# Lab Notebook: A Nanobody Against a *Methanobrevibacter* Adhesin

Target, an adhesin from *Methanobrevibacter* sp.: MLYIDNDNNITLTRSDNATLELTVKDDGMTYDFSNDLVQFTVKRNTVTETVIFQKTFTAGVILIEPSDTSTLNYTDLVYDVQLIKQGGGVYTVIPPRKFTIAEEVNFNVTG

Starting nanobody, numbered sequentially along the chain: EVQLVESGGGLVQAGGSLRLSCVASGIITEDYAMAWYRQPPGNERDWVATIGKNKAFYADSVKGRFTVSRDNAKNTLYLQMNSLEPEDTATYYCWDYLRKIWGQGTLVTVSS

The two are predicted to dock like this:
């Protein structure tokens, strides 16, 4: 299950495949970032240097694979989206937001 | 702790070529954005090139002469510099966008 609320907070079930699509608005108009390097970065919190995983948007999308979340010890993570332009400048497209891993509960108990 | 170590700098005559290497002590994935910067003597550090997944950007002053590349199996970033000019004289640094760390630099001197 993948859910994204109106504030760009993400909830994803552990080990699910997910496709995330990015739309960027500039003064109310869709911004074309096809020539920029756009990265989705997941961390435990905003102060750690350690990155959990990073994806690069290709054709407007990223793919989150089961291996990205299957072994994580944390369920309450943060992410951001940053853009790198010609000239090397770095710009934040989505500031730090929640990335929450939802668990599946197995009720298949045989007795 | 991840560290970046540049090498391959030296003295070369104008028109010559050099290949710089930047070895990372940590794993580099294909999604990993990295860059080369250079600092000419007595000047500020200038952007040279950036490489990410399937994209590379170059400063106008080096387009067509410099090529950035990487070998993820070796955790290494490269800068191939051709048709070198005295204006390319600088200490060259690699930059890790993700970890926000610099290497120690490697000096390139281009003589006329």
């Amino acid at each position: 299950m993948l859910y994204i609320d109106n504030d760009n907070n993400i909830t994803l079930t552990r080990s699910d495949n997910a496709t995330l699509e990015l739309t960027v608005k500039d003064d109310g108009m869709t911004y074309d970032f096809s020539n920029d390097l756009v990265q989705f970065t997941v961390k435990r919190n905003t102060v750690t240097e350690t990155v959990i995983f990073q994806k690069t948007f290709t054709a407007g999308v990223i793919l989150i694979e089961p291996s990205d979340t299957s072994t994580l010890n944390y369920t309450d993570l943060v992410y951001d989206v940053q853009l790198i332009k010609q000239g090397g400048g770095v710009y934040t497209v989505i500031p730090p937001r929640k990335f929450t891993i939802a668990e599946e509960v197995n009720f298949n108990v045989t007795g | 702790e991840v560290q970046l170590v540049e090498s391959g700098g030296g003295l070369v005559q104008a028109g010559g070529s050099l290949r710089l290497s930047c070895v990372a002590s940590g794993i580099i994935t294909e999604d990993y954005a990295m860059a080369w910067y250079r600092q000419p003597p007595g000047n500020e550090r200038d952007w040279v090139a950036t490489i990410g997944k399937n994209k590379a950007f170059y400063a106008d002053s080096v387009k067509g002469r410099f090529t950035v590349s990487r070998d993820n199996a070796k955790n290494t970033l490269y800068l191939q510099m051709n048709s070198l000019e005295p204006e390319d004289t600088a200490t060259y640094y690699c930059w890790d966008y993700l970890r926000k760390i610099w290497g120690q630099g490697t000096l390139v001197t281009v003589s006329s």

All structures and binding outcomes in this notebook are computed predictions, not measurements.

## 1. Y58->F with Y97->Q

The binder is altered by Y58->F in CDR2 and Y97->Q in CDR3. Its predicted grip on the target is thereby greatly loosened, and the starting design remains the incumbent. In the incumbent, the backbone of binder Y58 hydrogen-bonds to target Q86, while the Y97 side chain packs against target I84 and V90. The variant yields no placement reliable enough to read contacts from. Glutamine is polar and lacks tyrosine's ring, so it is probably a poor match for I84 and V90, but the pair cannot show which substitution does the harm.

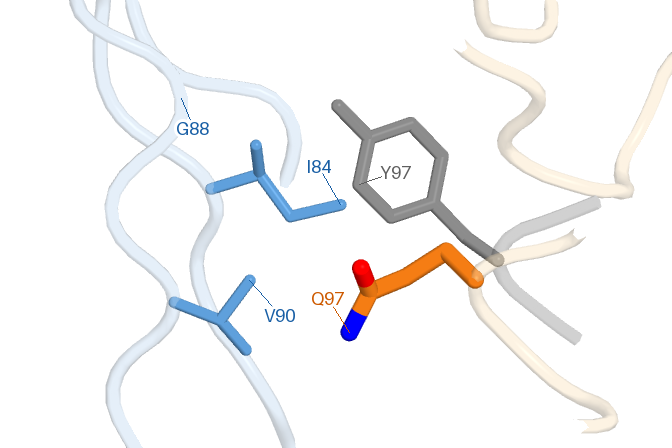
Close-up of Y97->Q near target residues I84, G88 and V90, with the old side chain in gray, the new one in orange and the target in blue. Dashes in these pictures mark polar contacts in a single prediction; the discussion ignores those that don't recur across predictions.

## 2. K53->D with A59->F

In silico, the affinity of the variant carrying K53->D and A59->F, both in CDR2, declines sharply relative to the incumbent, which stays in place. Binder K53 packs against target T56 beforehand, and A59 only grazes target Q86. Afterwards the model finds no dependable pose. K53->D reverses a charge and A59->F adds a large ring, and either change could be disruptive. The two are not separated here.

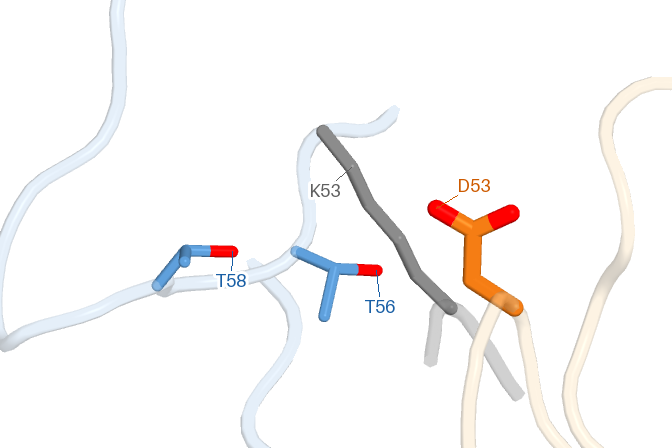
Close-up of K53->D near target residues T56 and T58.

## 3. K53->H with Y97->I

Applied to the incumbent, K53->H in CDR2 and Y97->I in CDR3 together strongly disfavor binding, by prediction. The incumbent is retained. It has K53 against target T56 and Y97 against target I84 and V90, whereas the variant's interface cannot be modelled with confidence. Isoleucine is hydrophobic, as I84 and V90 are, but it is smaller than tyrosine and not aromatic. That may matter, though K53->H could equally be responsible.

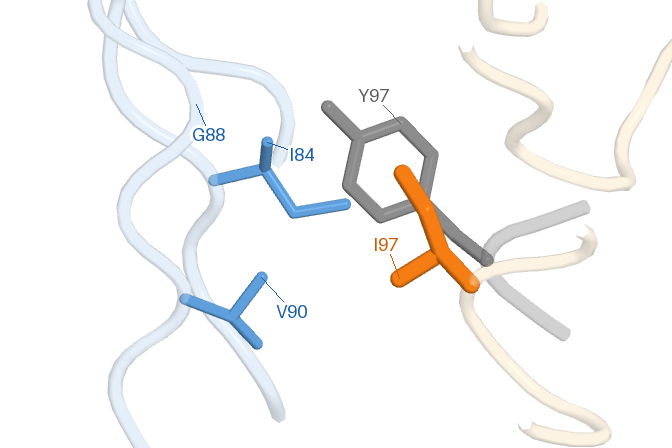
Close-up of Y97->I near target residues I84, G88 and V90.

## 4. T50->M with K53->Q

Against the incumbent, T50->M and K53->Q, both in CDR2, are predicted to leave the binder a poorer binder, so neither is kept. This time the contacts can be read. M50 packs on target I84, where T50 made only slight contact, and Q53 hydrogen-bonds to both the backbone and side chain of target T56, where K53 merely packed. Elsewhere, binder Y32 gains packing on target V51, but K55 loses its hydrogen bond to the backbone of target S34 and F57 loses its packing on target K85. The losses at K55 and F57 may outweigh the local gains.

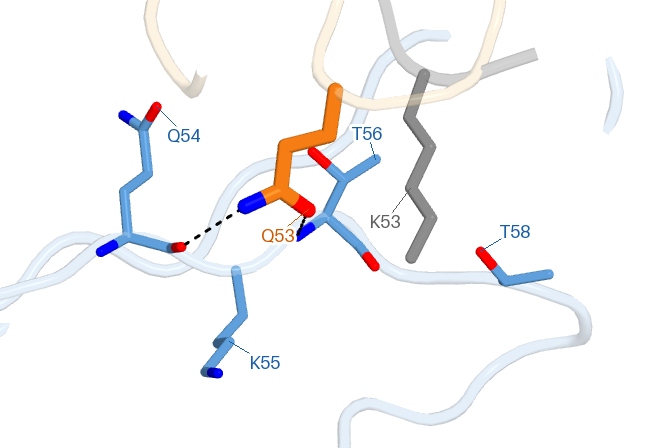
Close-up of K53->Q near target residues Q54, K55, T56 and T58.

## 5. D31->E with L98->A

The binder is altered by D31->E in CDR1 and L98->A in CDR3. Its predicted grip on the target is thereby tightened, and this variant becomes the new incumbent. D31 hydrogen-bonds to target T56 and, through its own backbone, to target Q39. E31 keeps the T56 bonds, adds a backbone hydrogen bond to T56 and packs on target K55, but loses the bond to Q39. L98 packs on target V51, while A98 instead makes a backbone hydrogen bond to target K43. Binder Y32 now reaches V51, and R99 and I101 reach target E49, though W47 no longer packs on target Q86. An acid beside K55 is a sensible charge match, but D31 is also an acid, so the gain cannot be assigned to either substitution.

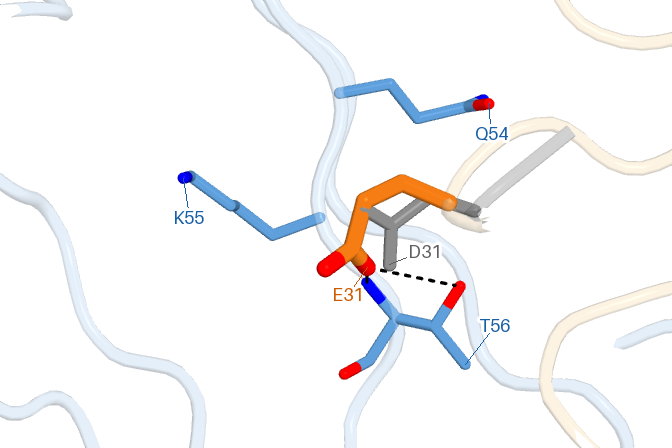
Close-up of D31->E near target residues Q54, K55 and T56.

## 6. Y32->N

In silico, the affinity of the Y32->N variant, a single change in CDR1, improves over the incumbent, and N32 is carried forward. Y32 packs on target V51 and Q54, while N32 makes only slight contact with target Q39 and Q54. Its neighbors take over part of the surface: binder E31 now packs on Q54, and R99 on V51. Two backbone hydrogen bonds disappear, from E31 to target T56 and from Y58 to target Q86. The smaller side chain may simply leave room for E31 and R99, but the contact changes are mixed and do not fully explain the gain.

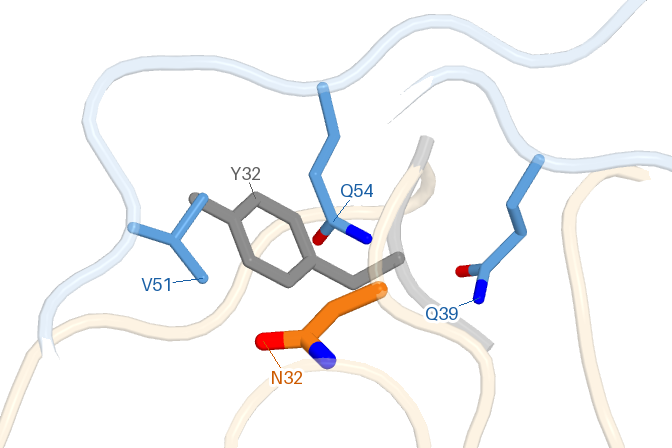
Close-up of Y32->N near target residues Q39, V51 and Q54.

## 7. Y97->Q

Applied to the incumbent, Y97->Q in CDR3 is predicted to disfavor binding, and Y97 stays. The substitution now stands alone. Y97 packs on target I84 and V90; Q97 keeps V90, loses I84 and gains a hydrogen bond to target Q82. Binder A33 also loses its packing on target Q39, while binder E1 moves away from the like charge of target E49. One new polar contact apparently does not repay the lost aromatic packing.

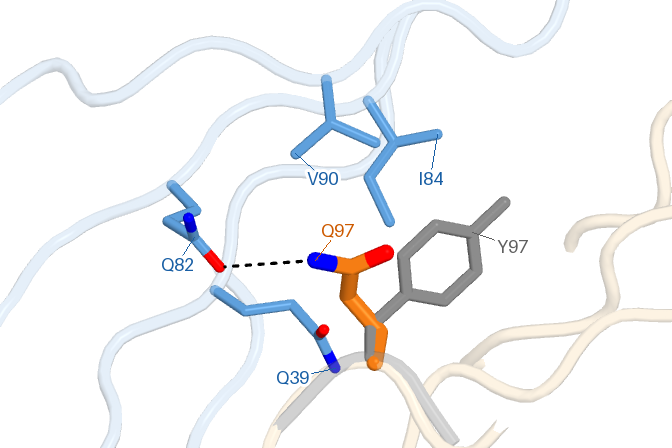
Close-up of Y97->Q near target residues Q39, Q82, I84 and V90.

## 8. F57->L

Against the incumbent, F57->L in CDR2 is predicted to leave the binder essentially unchanged, and F57 is kept. F57 packs on target D36, L37, K85 and Q86. L57 holds Q86 and adds I84 but gives up the other three, while the backbone of binder Y58 regains its hydrogen bond to Q86. Leucine is still hydrophobic, which may be enough for this patch.

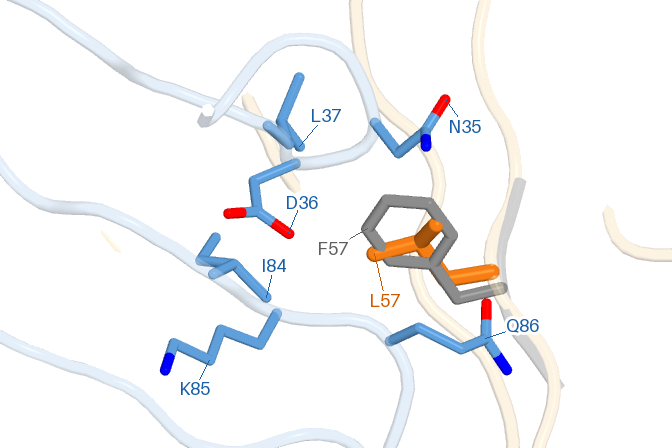
Close-up of F57->L near target residues N35, D36, L37, I84, K85 and Q86.

## 9. G52->P

The binder is altered by G52->P in CDR2. Its predicted grip on the target is thereby greatly loosened, and G52 remains. The glycine makes only slight contact with target L37, so little direct binding is at stake, yet the variant gives no trustworthy pose. Proline is much more rigid than glycine, and the loop may not tolerate it.

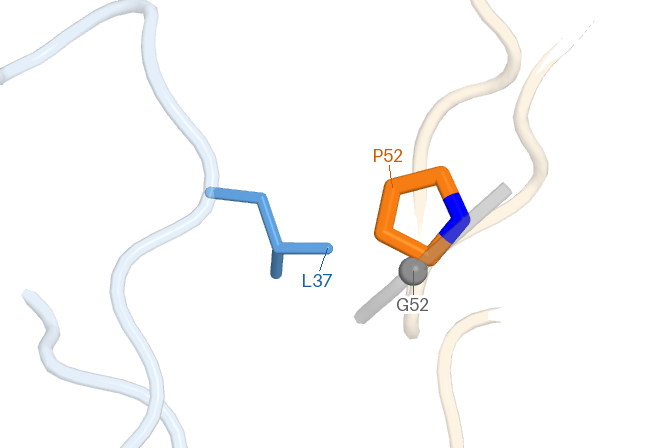
Close-up of G52->P near target residue L37.

## 10. N32->Q with F57->W

In silico, the affinity of the variant with N32->Q in CDR1 and F57->W in CDR2 declines relative to the incumbent, which is retained. Q32 makes the same slight contacts with target Q39 and Q54 as N32. W57 keeps all of F57's packing, on target D36, L37, K85 and Q86, and adds I84. Binder E31 also regains a backbone hydrogen bond to target T56, though A33 loses its packing on Q39. These contacts do not account for the decline.

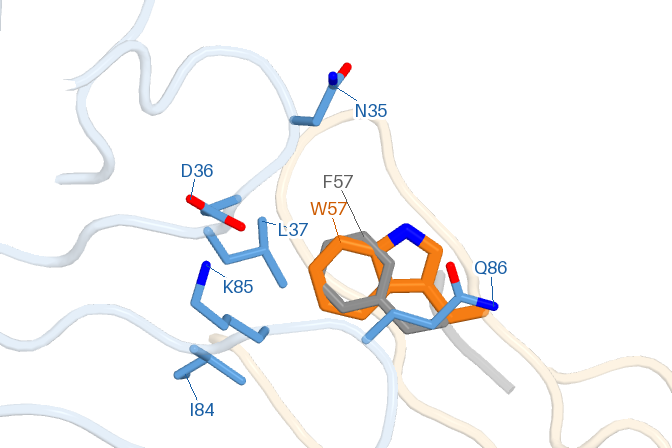
Close-up of F57->W near target residues N35, D36, L37, I84, K85 and Q86.

## 11. N32->Q with K53->F

Applied to the incumbent, N32->Q in CDR1 and K53->F in CDR2 are together predicted to disfavor binding, so both are dropped. Q32 again matches N32 in its slight contacts with target Q39 and Q54, and F53 packs on target T56 just as K53 does. The recorded loss lies elsewhere: binder R99 no longer packs on target V51. That may contribute, but the cause remains open.

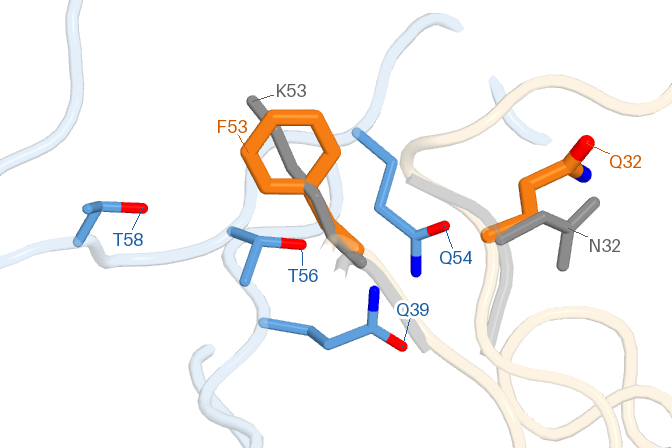
Close-up of N32->Q and K53->F near target residues Q39, Q54, T56 and T58.

## 12. G52->Y with I101->R

Against the incumbent, G52->Y in CDR2 and I101->R in CDR3 are predicted to leave the binder a much poorer binder. Neither is kept. G52 lies lightly against target L37, and I101 packs on target E49. With both replaced, no reliable interface emerges. An arginine's charge should in principle suit E49, so the bulk of tyrosine at the glycine position is one plausible culprit, but the pair leaves this untested.

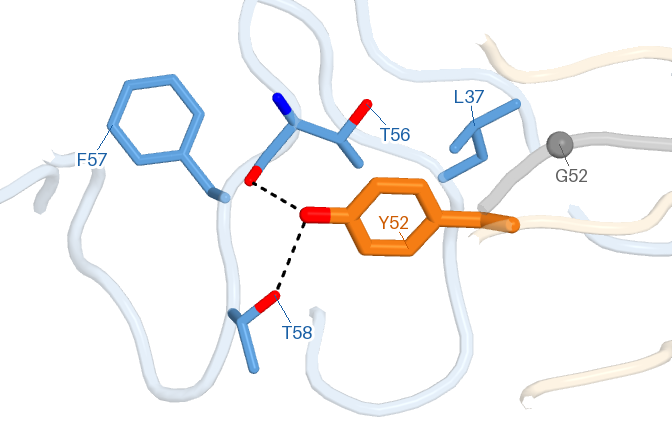
Close-up of G52->Y near target residues L37, T56, F57 and T58.

## 13. F57->P

The binder is altered by F57->P in CDR2. Its predicted grip on the target is thereby loosened, and F57 stays. Of the phenylalanine's packing on target D36, L37, K85 and Q86, proline keeps only Q86. Binder N54 gains a hydrogen bond to target T58. Proline is probably too small to cover the patch that F57 covers.

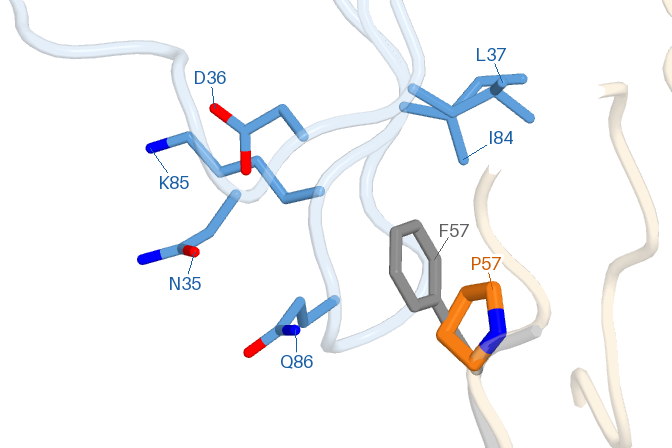
Close-up of F57->P near target residues N35, D36, L37, I84, K85 and Q86.

## 14. A33->R with I51->V

In silico, the affinity of the variant with A33->R in CDR1 and I51->V in CDR2 declines sharply relative to the incumbent, which holds. A33 packs on target L37 and Q39 and makes a backbone hydrogen bond to Q39. R33 hydrogen-bonds to target Q39 and Q82 and packs on Q39, Q82 and I84, but loses L37. V51 touches L37 as slightly as I51 does. Binder T50 gains packing on I84, and R99 loses target V51. On contacts alone the variant looks richer, so the size of the drop is unexplained; a large charged side chain replacing a small one may carry a cost that they do not show.

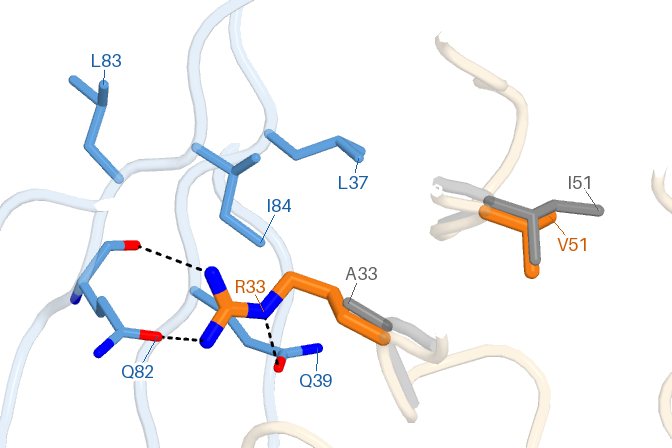
Close-up of A33->R and I51->V near target residues L37, Q39, Q82, L83 and I84.

## 15. G52->S

Applied to the incumbent, G52->S in CDR2 is predicted to disfavor binding strongly, and the glycine is kept. S52 packs on target L37, which G52 barely reaches, while binder K55 loses its packing on target N35. Even a small side chain seems unwelcome here, although the contact changes are too modest to explain so large an effect.

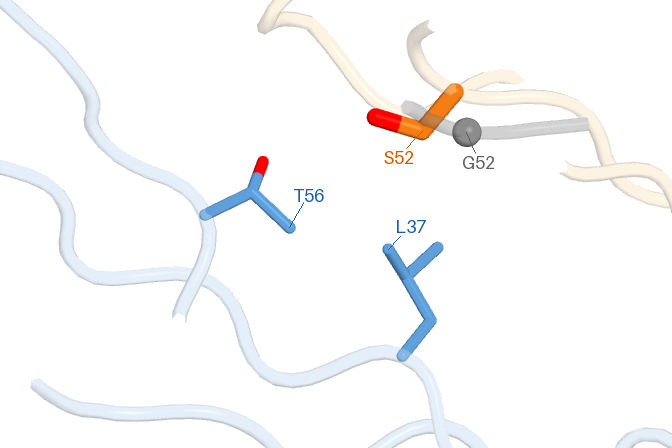
Close-up of G52->S near target residues L37 and T56.

## 16. E31->D with A56->I

Against the incumbent, E31->D in CDR1 and A56->I in CDR2 are predicted to leave the binder a better binder, and both are carried forward. D31 keeps E31's hydrogen bonds to the side chain and backbone of target T56 and its packing on target Q54 and K55, and its own backbone regains the bond to target Q39. Neither A56 nor I56 has a steady target contact. Nearby, binder N54 gains hydrogen bonds to target T58 and to the backbone of target F57, and the backbone of Y58 again bonds to target Q86. The added contacts fit the gain, but the pair does not show which substitution brings them.

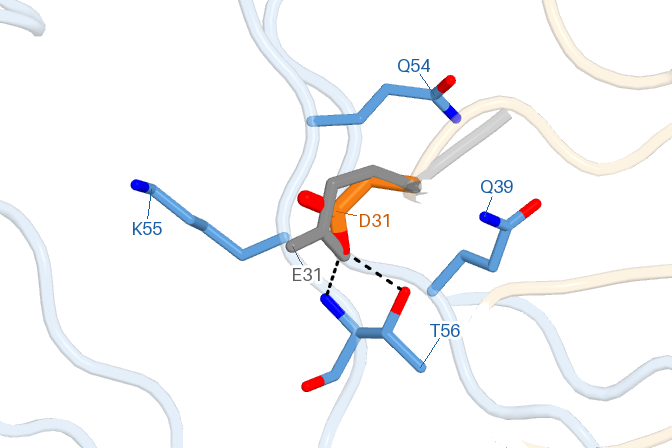
Close-up of E31->D near target residues Q39, Q54, K55 and T56.

## The final design

The last incumbent is the overall best, predicted to bind far better than the start. It differs from the start by Y32->N, A56->I and L98->A; position 31 has returned to aspartate.

Final nanobody: EVQLVESGGGLVQAGGSLRLSCVASGIITEDNAMAWYRQPPGNERDWVATIGKNKIFYADSVKGRFTVSRDNAKNTLYLQMNSLEPEDTATYYCWDYARKIWGQGTLVTVSS

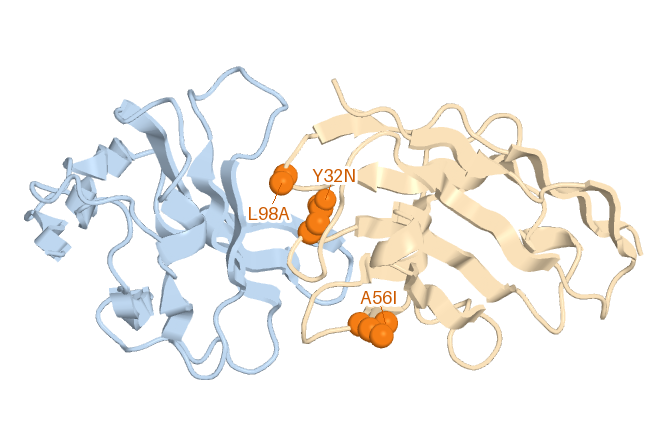
The whole final complex, with the target in pale blue, the binder in pale orange and the side chains that differ from the start as orange spheres.

## What this target wants from a binder

The predictions favor an acid at binder position 31, where both aspartate and glutamate hydrogen-bond to target T56 and can sit beside the positive charge of K55. They favor an aromatic at position 97 against target I84 and V90: glutamine alone is worse, and isoleucine fails in a pair. Position 57 wants a hydrophobic side chain broad enough to cover target Q86 and its surroundings. Phenylalanine and leucine are about equal, proline is worse, and tryptophan is unproven because it was tried only alongside N32->Q.

Position 52 should stay glycine. Serine and proline each cost a great deal alone, and tyrosine fails in a pair. Small side chains look suitable at position 32, where asparagine improves on tyrosine, and perhaps at 33 and 98, although those two were changed only in pairs. Lysine at 53 is the cautious choice, since all four replacements sit in losing pairs, none of which isolates it.

Binder K55, which bonds to the backbone of target S34 and packs beside D36, was never varied, but its positive charge suits that acidic neighbor. Near target E49, further negative charge is best avoided, as binder E1 already sits close to it. Finally, added contacts are not a reliable guide by themselves: A33->R with I51->V gains several and is still predicted to be far worse.